Q: The target is a PqqD family protein from Aquirufa: MNYIFNEERVLLTQLGEEGVLYDIQTNEYFTLNETLFIIVDGIKNGLTLTEIGEVLMNQYDIDKELCHQEMTKGIQQLLEKDIISEQKNA

The starting nanobody, numbered sequentially along its chain, is: QLQLVETGGGLVKPGGSLRLSCVVSGFKLRLYYMAWVRQAPGKELEWVSTIDGYLRRTYYEDSVRGRFTISTDNAKNTLYLQMSSLKPEDTAVYYCARGSRRLPRSLDGLDPWGQGTQVTVSS

This is the structural model for those sequences.
Amino acid sequence: MNYIFNEERVLLTQLGEEGVLYDIQTNEYFTLNETLFIIVDGIKNGLTLTEIGEVLMNQYDIDKELCHQEMTKGIQQLLEKDIISEQKNA
Amino acid sequence: QLQLVETGGGLVKPGGSLRLSCVVSGFKLRLYYMAWVRQAPGKELEWVSTIDGYLRRTYYEDSVRGRFTISTDNAKNTLYLQMSSLKPEDTAVYYCARGSRRLPRSLDGLDPWGQGTQVTVSS
Repeated sequence: MNYIFNEERVLLTQLGEEGVLYDIQTNEYFTLNETLFIIVDGIKNGLTLTEIGEVLMNQYDIDKELCHQEMTKGIQQLLEKDIISEQKNA
Repeated sequence: QLQLVETGGGLVKPGGSLRLSCVVSGFKLRLYYMAWVRQAPGKELEWVSTIDGYLRRTYYEDSVRGRFTISTDNAKNTLYLQMSSLKPEDTAVYYCARGSRRLPRSLDGLDPWGQGTQVTVSS
């Protein structure tokens, strides 16, 4: 499953180890915790989910199963807020 | 095959500057912590500096803080150590190594290592 960052709708800014999103449509700001920032920024920069998982496992010293759970949760949150979208590949 | 190759060492006078480079192949350095470690003649290995490759958080041993700057170039998959205000006690073989987040200020969990580059600070 491929995802894309909705860069025409949201602007992502890194603040130290966390991030801030600005939603152009709603004029709202959201803070991203460190985990969500890594996921969003990774998707924006073209990392695979496997590579994003590597970063998370190194950052938190967690095993593969817990990493998968946290990534799944993070991706669901980002989809619900339209920060990322599923990409249908041709 | 994982490979780390250090360059940029040499002879420099006290107060001088050098920039060490570590070219990485076989893995993306931006996914890992990367470290510089040194060994002075007849001494134990000493951790020098670490960078979180992704979040770019940096860590420095107290004696080099303010004089050394660790950085990366992700496009070139290269780690750097900019050394300034060099002192005779900075004389050592300098190694780069891939590290673990758990111990960013430690020699533990460093794998793989480069073969090292000699830095000599002398009049």

A: All structures and binding outcomes here are predictions, with no experiment behind them.

Q: Do lysine in place of Tyr54, lysine in place of Arg57 and serine in place of Arg102 make this nanobody a weaker binder?

A: Yes, it is predicted to be weaker. Neither it nor the starting design has a reliable pose, so contacts cannot say why. The starting design remains the current lead.

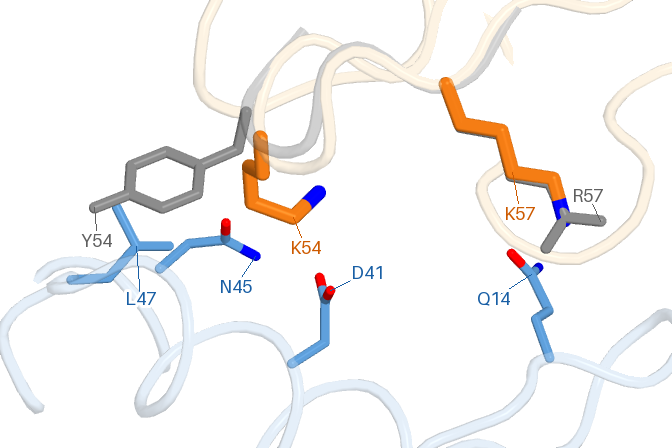
Lysine in place of Tyr54 and of Arg57, with the old binder laid onto the new pose, old side chains gray, new ones orange, and target Gln14, Asp41, Asn45 and Leu47 blue. In every panel, a dashed line is a polar contact in that particular model; the text follows the consensus of the predictions, so the two can differ.

Q: Does the mutant with phenylalanine in place of Tyr33 and serine in place of Leu103 retain less affinity than the current lead?

A: No, its predicted affinity is about the same. Its placement on the target is still uncertain, and neither edit is kept.

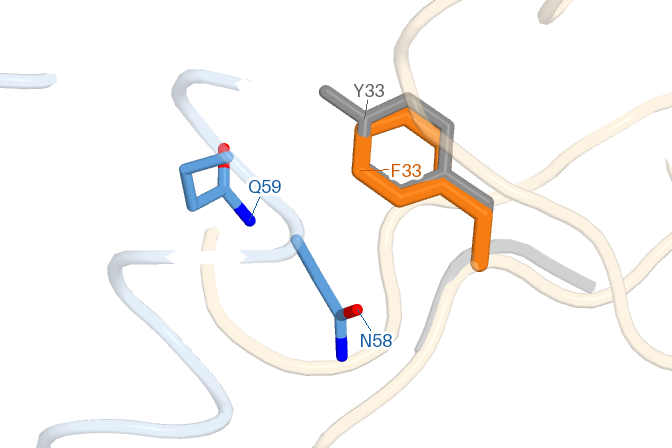
Phenylalanine in place of Tyr33, with target Asn58 and Gln59.

Q: Do phenylalanine in place of Tyr33, glycine in place of Arg56 and valine in place of Arg101 make a better binder?

A: Yes, the prediction improves, and a credible pose appears. Phe33 in CDR1 rests against target Gln59, Val101 in CDR3 grazes target Asn58, and Gly56 in CDR2 makes no lasting contact. Shedding two long, charged arginines may let the loops settle, but no edit can be credited alone. All three go into the current lead.

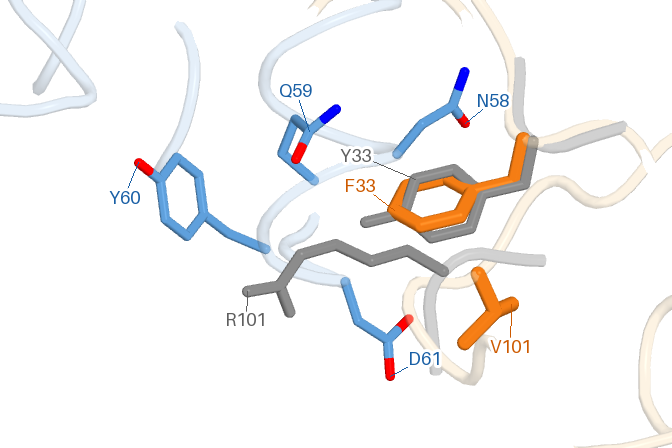
Valine in place of Arg101 and phenylalanine in place of Tyr33, with target Asn58 through Asp61.

Q: How would binding shift with methionine in place of Tyr54, lysine in place of Arg57 and tyrosine in place of Ser100?

A: It would probably weaken greatly, so the current lead stands. There, Tyr54 in CDR2 lies against target Ile38, Asp41, Leu47 and Val55, hydrogen bonding to Asp41 and the Gly42 backbone. Binder Arg57 forms a salt bridge with target Glu17, and binder Ser100 brushes target Asn58. The mutant has no dependable pose, perhaps partly because methionine lacks tyrosine's ring and hydroxyl.

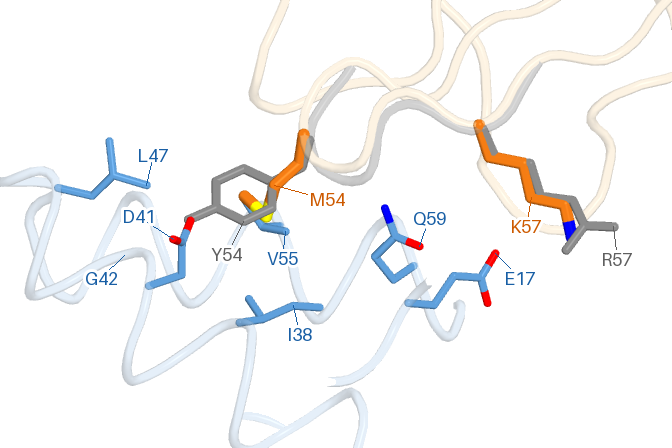
Methionine in place of Tyr54 and lysine in place of Arg57, laid onto the earlier pose, with target residues including Glu17, Ile38 and Asp41.

Q: Do tyrosine in place of Leu31, tyrosine in place of Phe33 and glutamate in place of Tyr54 weaken the binder?

A: Yes, predicted binding is far weaker, with no clear pose, and the edits are dropped. In the current lead, Leu31 in CDR1 touches target Glu51 and Val55, and has a backbone hydrogen bond with target Asn58. Tyrosine adds bulk there and a hydroxyl where Phe33 meets target Gln59. Glutamate at binder position 54 would bring negative charge to a largely hydrophobic patch beside target Asp41. Any of these could contribute.

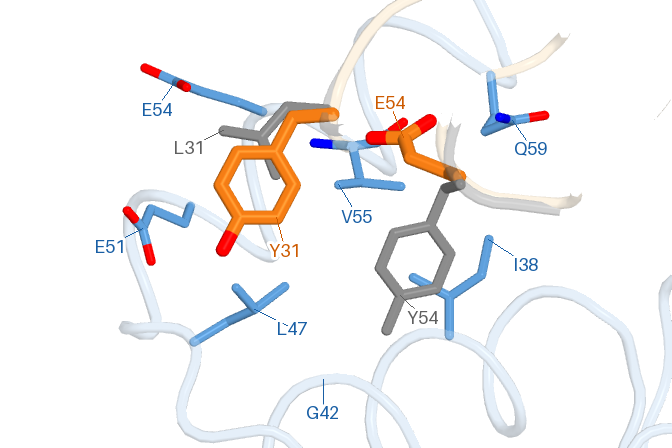
Glutamate in place of Tyr54 and tyrosine in place of Leu31, laid onto the earlier pose, with target residues including Ile38, Leu47, Glu51 and Val55.

Q: Does the mutant with aspartate in place of Lys28 and glycine in place of Arg102 retain less affinity?

A: Yes, far less is predicted, and the current lead stays. Its Lys28 in CDR1 forms a salt bridge with target Glu51, while its Arg102 in CDR3 leans on target Gln59. Aspartate reverses the first charge and glycine removes the second side chain, which may explain why the pose becomes uncertain.

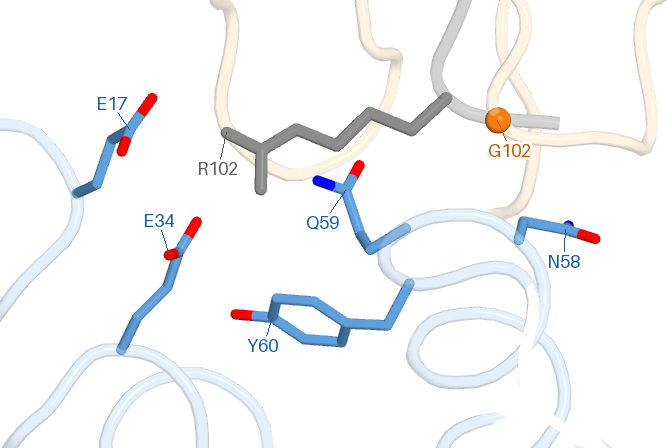
Glycine in place of Arg102, with target Glu17, Glu34, Asn58, Gln59 and Tyr60.

Q: Does arginine in place of Pro104 make a better binder?

A: Yes, a far better one by prediction, and it becomes the current lead. Neither residue at this CDR3 position holds a target contact. However, binder Ser100 now sits against target Asn58, while binder Val101 gains a backbone-to-backbone hydrogen bond with that residue and contact with target Gln59. Removing proline's rigid ring may free the loop to fit more closely.

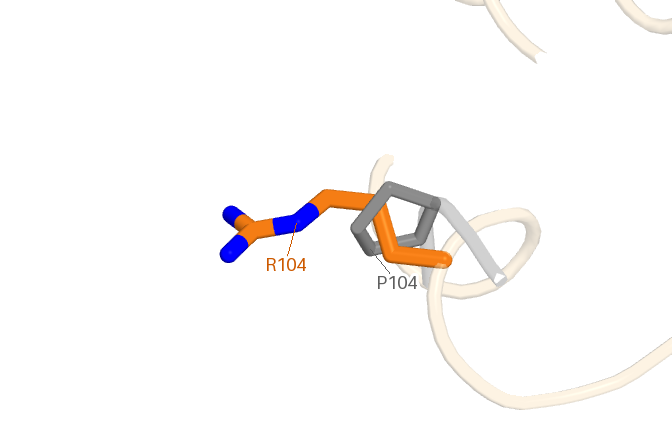
Arginine in place of Pro104, with no target residue near enough to draw.

Q: How would binding shift with asparagine in place of Ser100 and serine in place of Leu103?

A: It would probably strengthen, and both edits join the current lead. Asn100 meets target Asn58 as serine does, and position 103 has no stable contact either way. Binder Val101 additionally reaches target Tyr60, suggesting a CDR3 adjustment that either edit could cause.

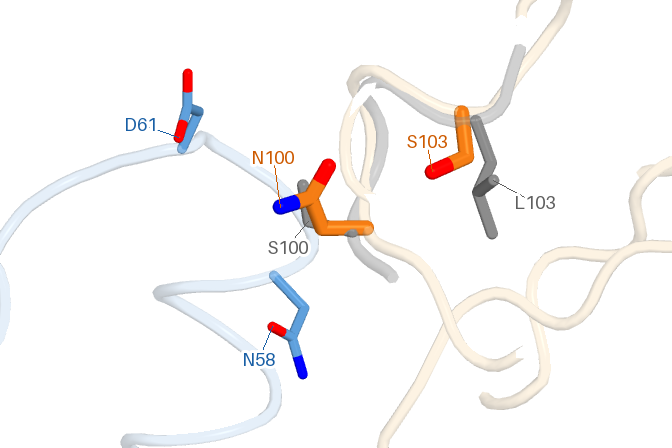
Asparagine in place of Ser100 and serine in place of Leu103, with target Asn58 and Asp61.

Q: Do proline in place of Val101, valine in place of Leu107 and glycine in place of Asp108 make a weaker binder?

A: Yes, much weaker as modelled, so none is kept. Val101 touches target Gln59, Tyr60 and Asp61, whereas Pro101 touches Asn58 and Asp61 and lacks the backbone bond. Binder Asn100 also loses target Asn58, although binder Arg104 gains a hydrogen bond to the target's Gln59 backbone. Positions 107 and 108 have no persistent contact before or after, making proline the likeliest cause.

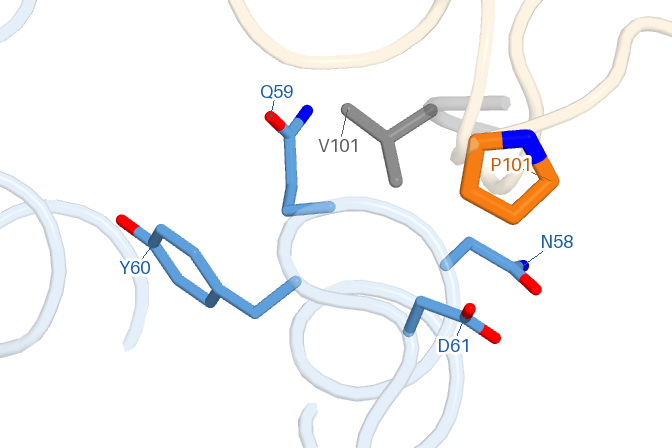
Proline in place of Val101, with target Asn58 through Asp61.

Q: Does the mutant with asparagine in place of Gly99 and isoleucine in place of Arg102 retain less affinity?

A: Yes, its computed affinity is far lower, and it is set aside. In the current lead, Arg102 forms a salt bridge with target Asp61; isoleucine keeps contact but has no charge. Gly99 skims target Asn58, and Asn99 does not. Binder Asn100 also loses that partner, while Val101 loses its backbone bond and its contact with target Gln59.

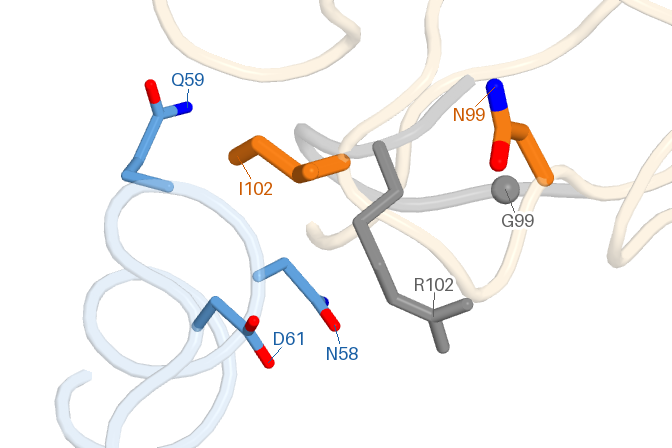
Isoleucine in place of Arg102 and asparagine in place of Gly99, with target Asn58, Gln59 and Asp61.

Q: Does asparagine in place of Gly99 alone make a better binder?

A: No, it is predicted to be far worse and is not kept. Target Asn58 again loses its contact with binder Asn100 and its backbone bond with Val101. Target Gln59 loses binder Leu55, though its backbone gains a hydrogen bond from Arg102. Glycine's small size or flexibility probably allows the shape CDR3 needs.

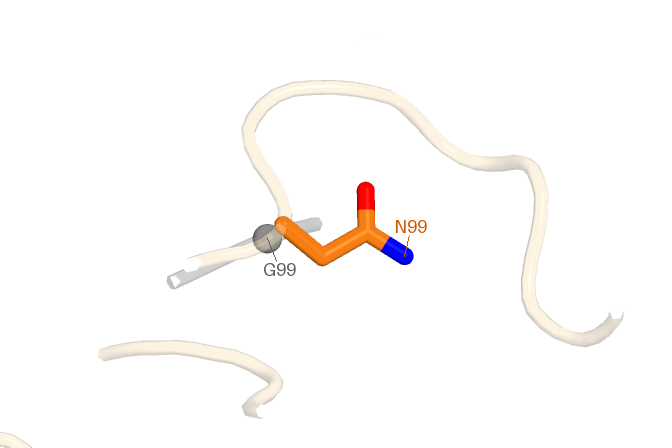
Asparagine in place of Gly99, with no target residue near enough to draw.

Q: How would binding shift with proline in place of Val101, tyrosine in place of Arg105 and valine in place of Leu107?

A: It would likely weaken sharply, leaving the current lead unchanged. Pro101 meets target Asn58, Gln59 and Asp61, but the backbone bond and Tyr60 contact vanish, as does binder Asn100's contact. Positions 105 and 107 have no steady partner on the target either way, so suspicion again falls on proline.

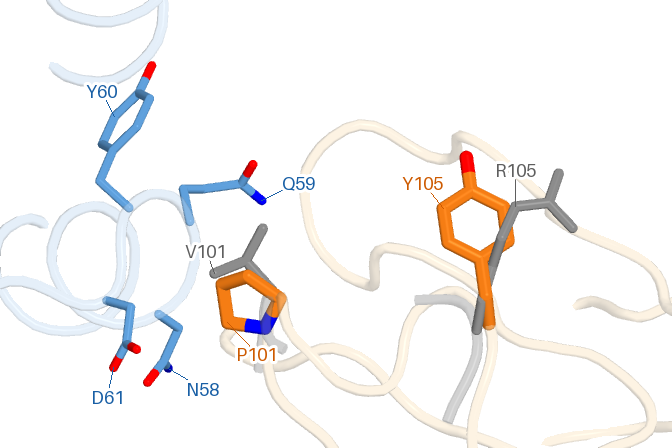
Proline in place of Val101 and tyrosine in place of Arg105, with target Asn58 through Asp61.

Q: Does tyrosine in place of Arg105 alone weaken the binder?

A: No, predicted binding is essentially unchanged. Neither side chain consistently engages the target, which may explain the tolerance. The current lead keeps arginine.

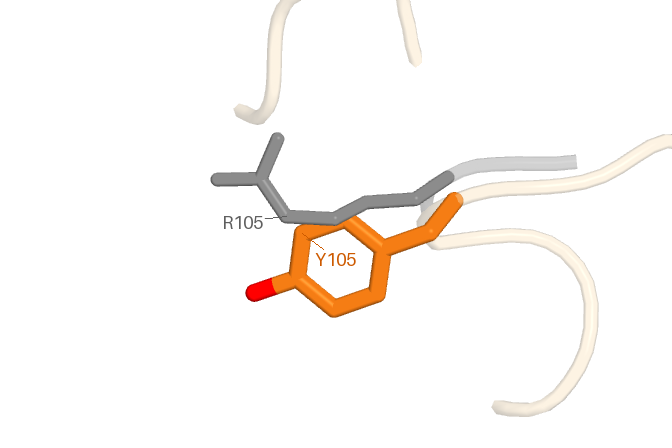
Tyrosine in place of Arg105, with no target residue near enough to draw.

Q: Does the mutant with serine in place of Phe33 and asparagine in place of Arg102 retain less affinity?

A: Yes, far less is expected, and both edits are dropped. Phe33 lies against target Asn58 and Gln59, while the small serine only grazes Asn58. Asn102, shorter and neutral, loses target Asp61 and the salt bridge. A new hydrogen bond from binder Arg104 to the target's Gln59 backbone apparently cannot compensate.

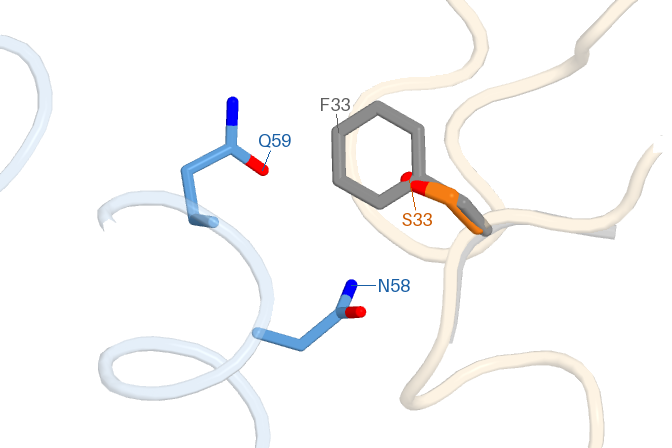
Serine in place of Phe33, with target Asn58 and Gln59.

Q: Does proline in place of Val101 alone make a better binder?

A: No, a far worse one by prediction, so valine stays. Proline touches target Asn58 and Gln59 but loses Tyr60, Asp61 and the backbone bond. Binder Asn100 and Arg102 also stop resting against target Asn58 and Asp61, respectively. Proline restricts the backbone and has no amide hydrogen to donate, which plausibly explains why every Pro101 mutant lacks that bond.

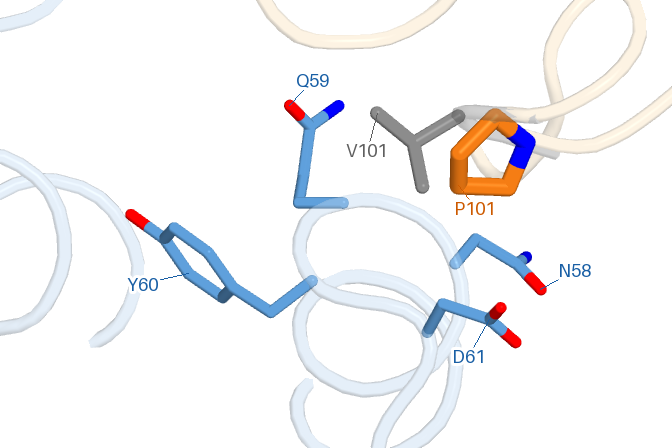
Proline in place of Val101, with target Asn58, Gln59, Tyr60 and Asp61.

Q: How would binding shift with serine in place of Tyr32, histidine in place of Asn100 and leucine in place of Val101?

A: It would likely weaken severely, with no trustworthy pose, so the current lead stands. Its Tyr32 in CDR1 lies against target Glu54 and Asn58 and hydrogen bonds to Glu54. Serine may be too short for that, while histidine and leucine may crowd CDR3 where it meets target Asn58 through Asp61. These effects cannot be separated.

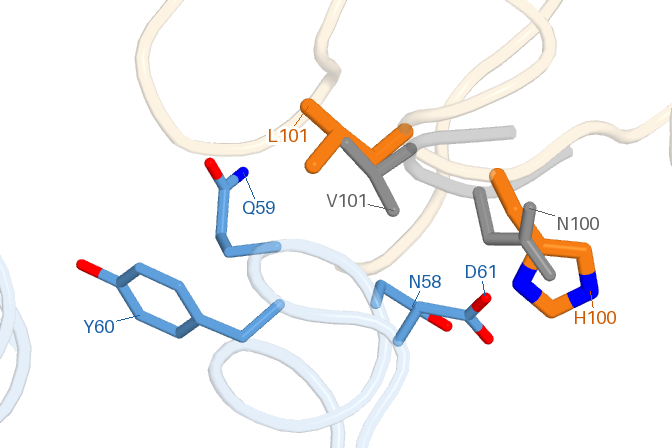
Leucine in place of Val101 and histidine in place of Asn100, with target Asn58 through Asp61.

Q: Which design is best overall?

A: The one carrying Phe33, Gly56, Asn100, Val101, Ser103 and Arg104, which has a confidently modelled interface and is predicted to bind far better than the start: QLQLVETGGGLVKPGGSLRLSCVVSGFKLRLYFMAWVRQAPGKELEWVSTIDGYLGRTYYEDSVRGRFTISTDNAKNTLYLQMSSLKPEDTAVYYCARGNVRSRRSLDGLDPWGQGTQVTVSS

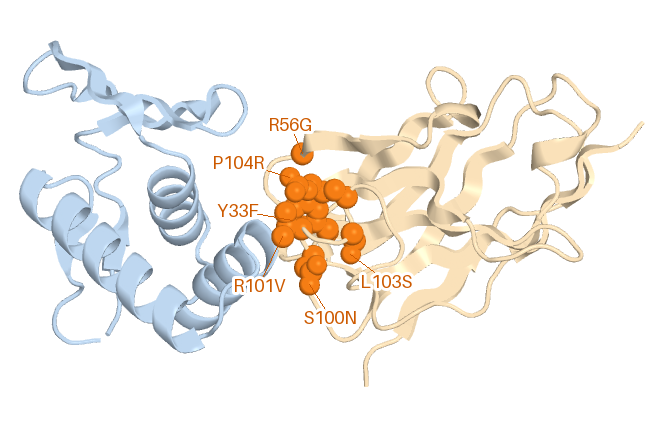
The whole final complex, target pale blue and binder pale orange, with side chains that differ from the start as orange spheres.

Q: What does this target want from a binder?

A: The predictions favor positive charges facing its acidic residues: binder Lys28, Arg57 and Arg102 pair with target Glu51, Glu17 and Asp61, respectively. Against its helices they favor the binder's hydrophobic Leu31, Phe33 and Leu55, plus Tyr32 and Tyr54, which offer both rings and hydrogen bonds. Binder Asp52 adds a hydrogen bond to target Gln59. These preferences rest on modelled contacts and combined edits.

Single edits give firmer evidence in CDR3, which meets target Asn58 through Asp61. There the predictions favor glycine at 99, valine with its backbone hydrogen bond at 101, and arginine over proline at 104, while 105 tolerates tyrosine. They argue against asparagine at 99 and proline at 101 and, more tentatively, against stripping away the contacting aromatic rings or removing or reversing the paired charges.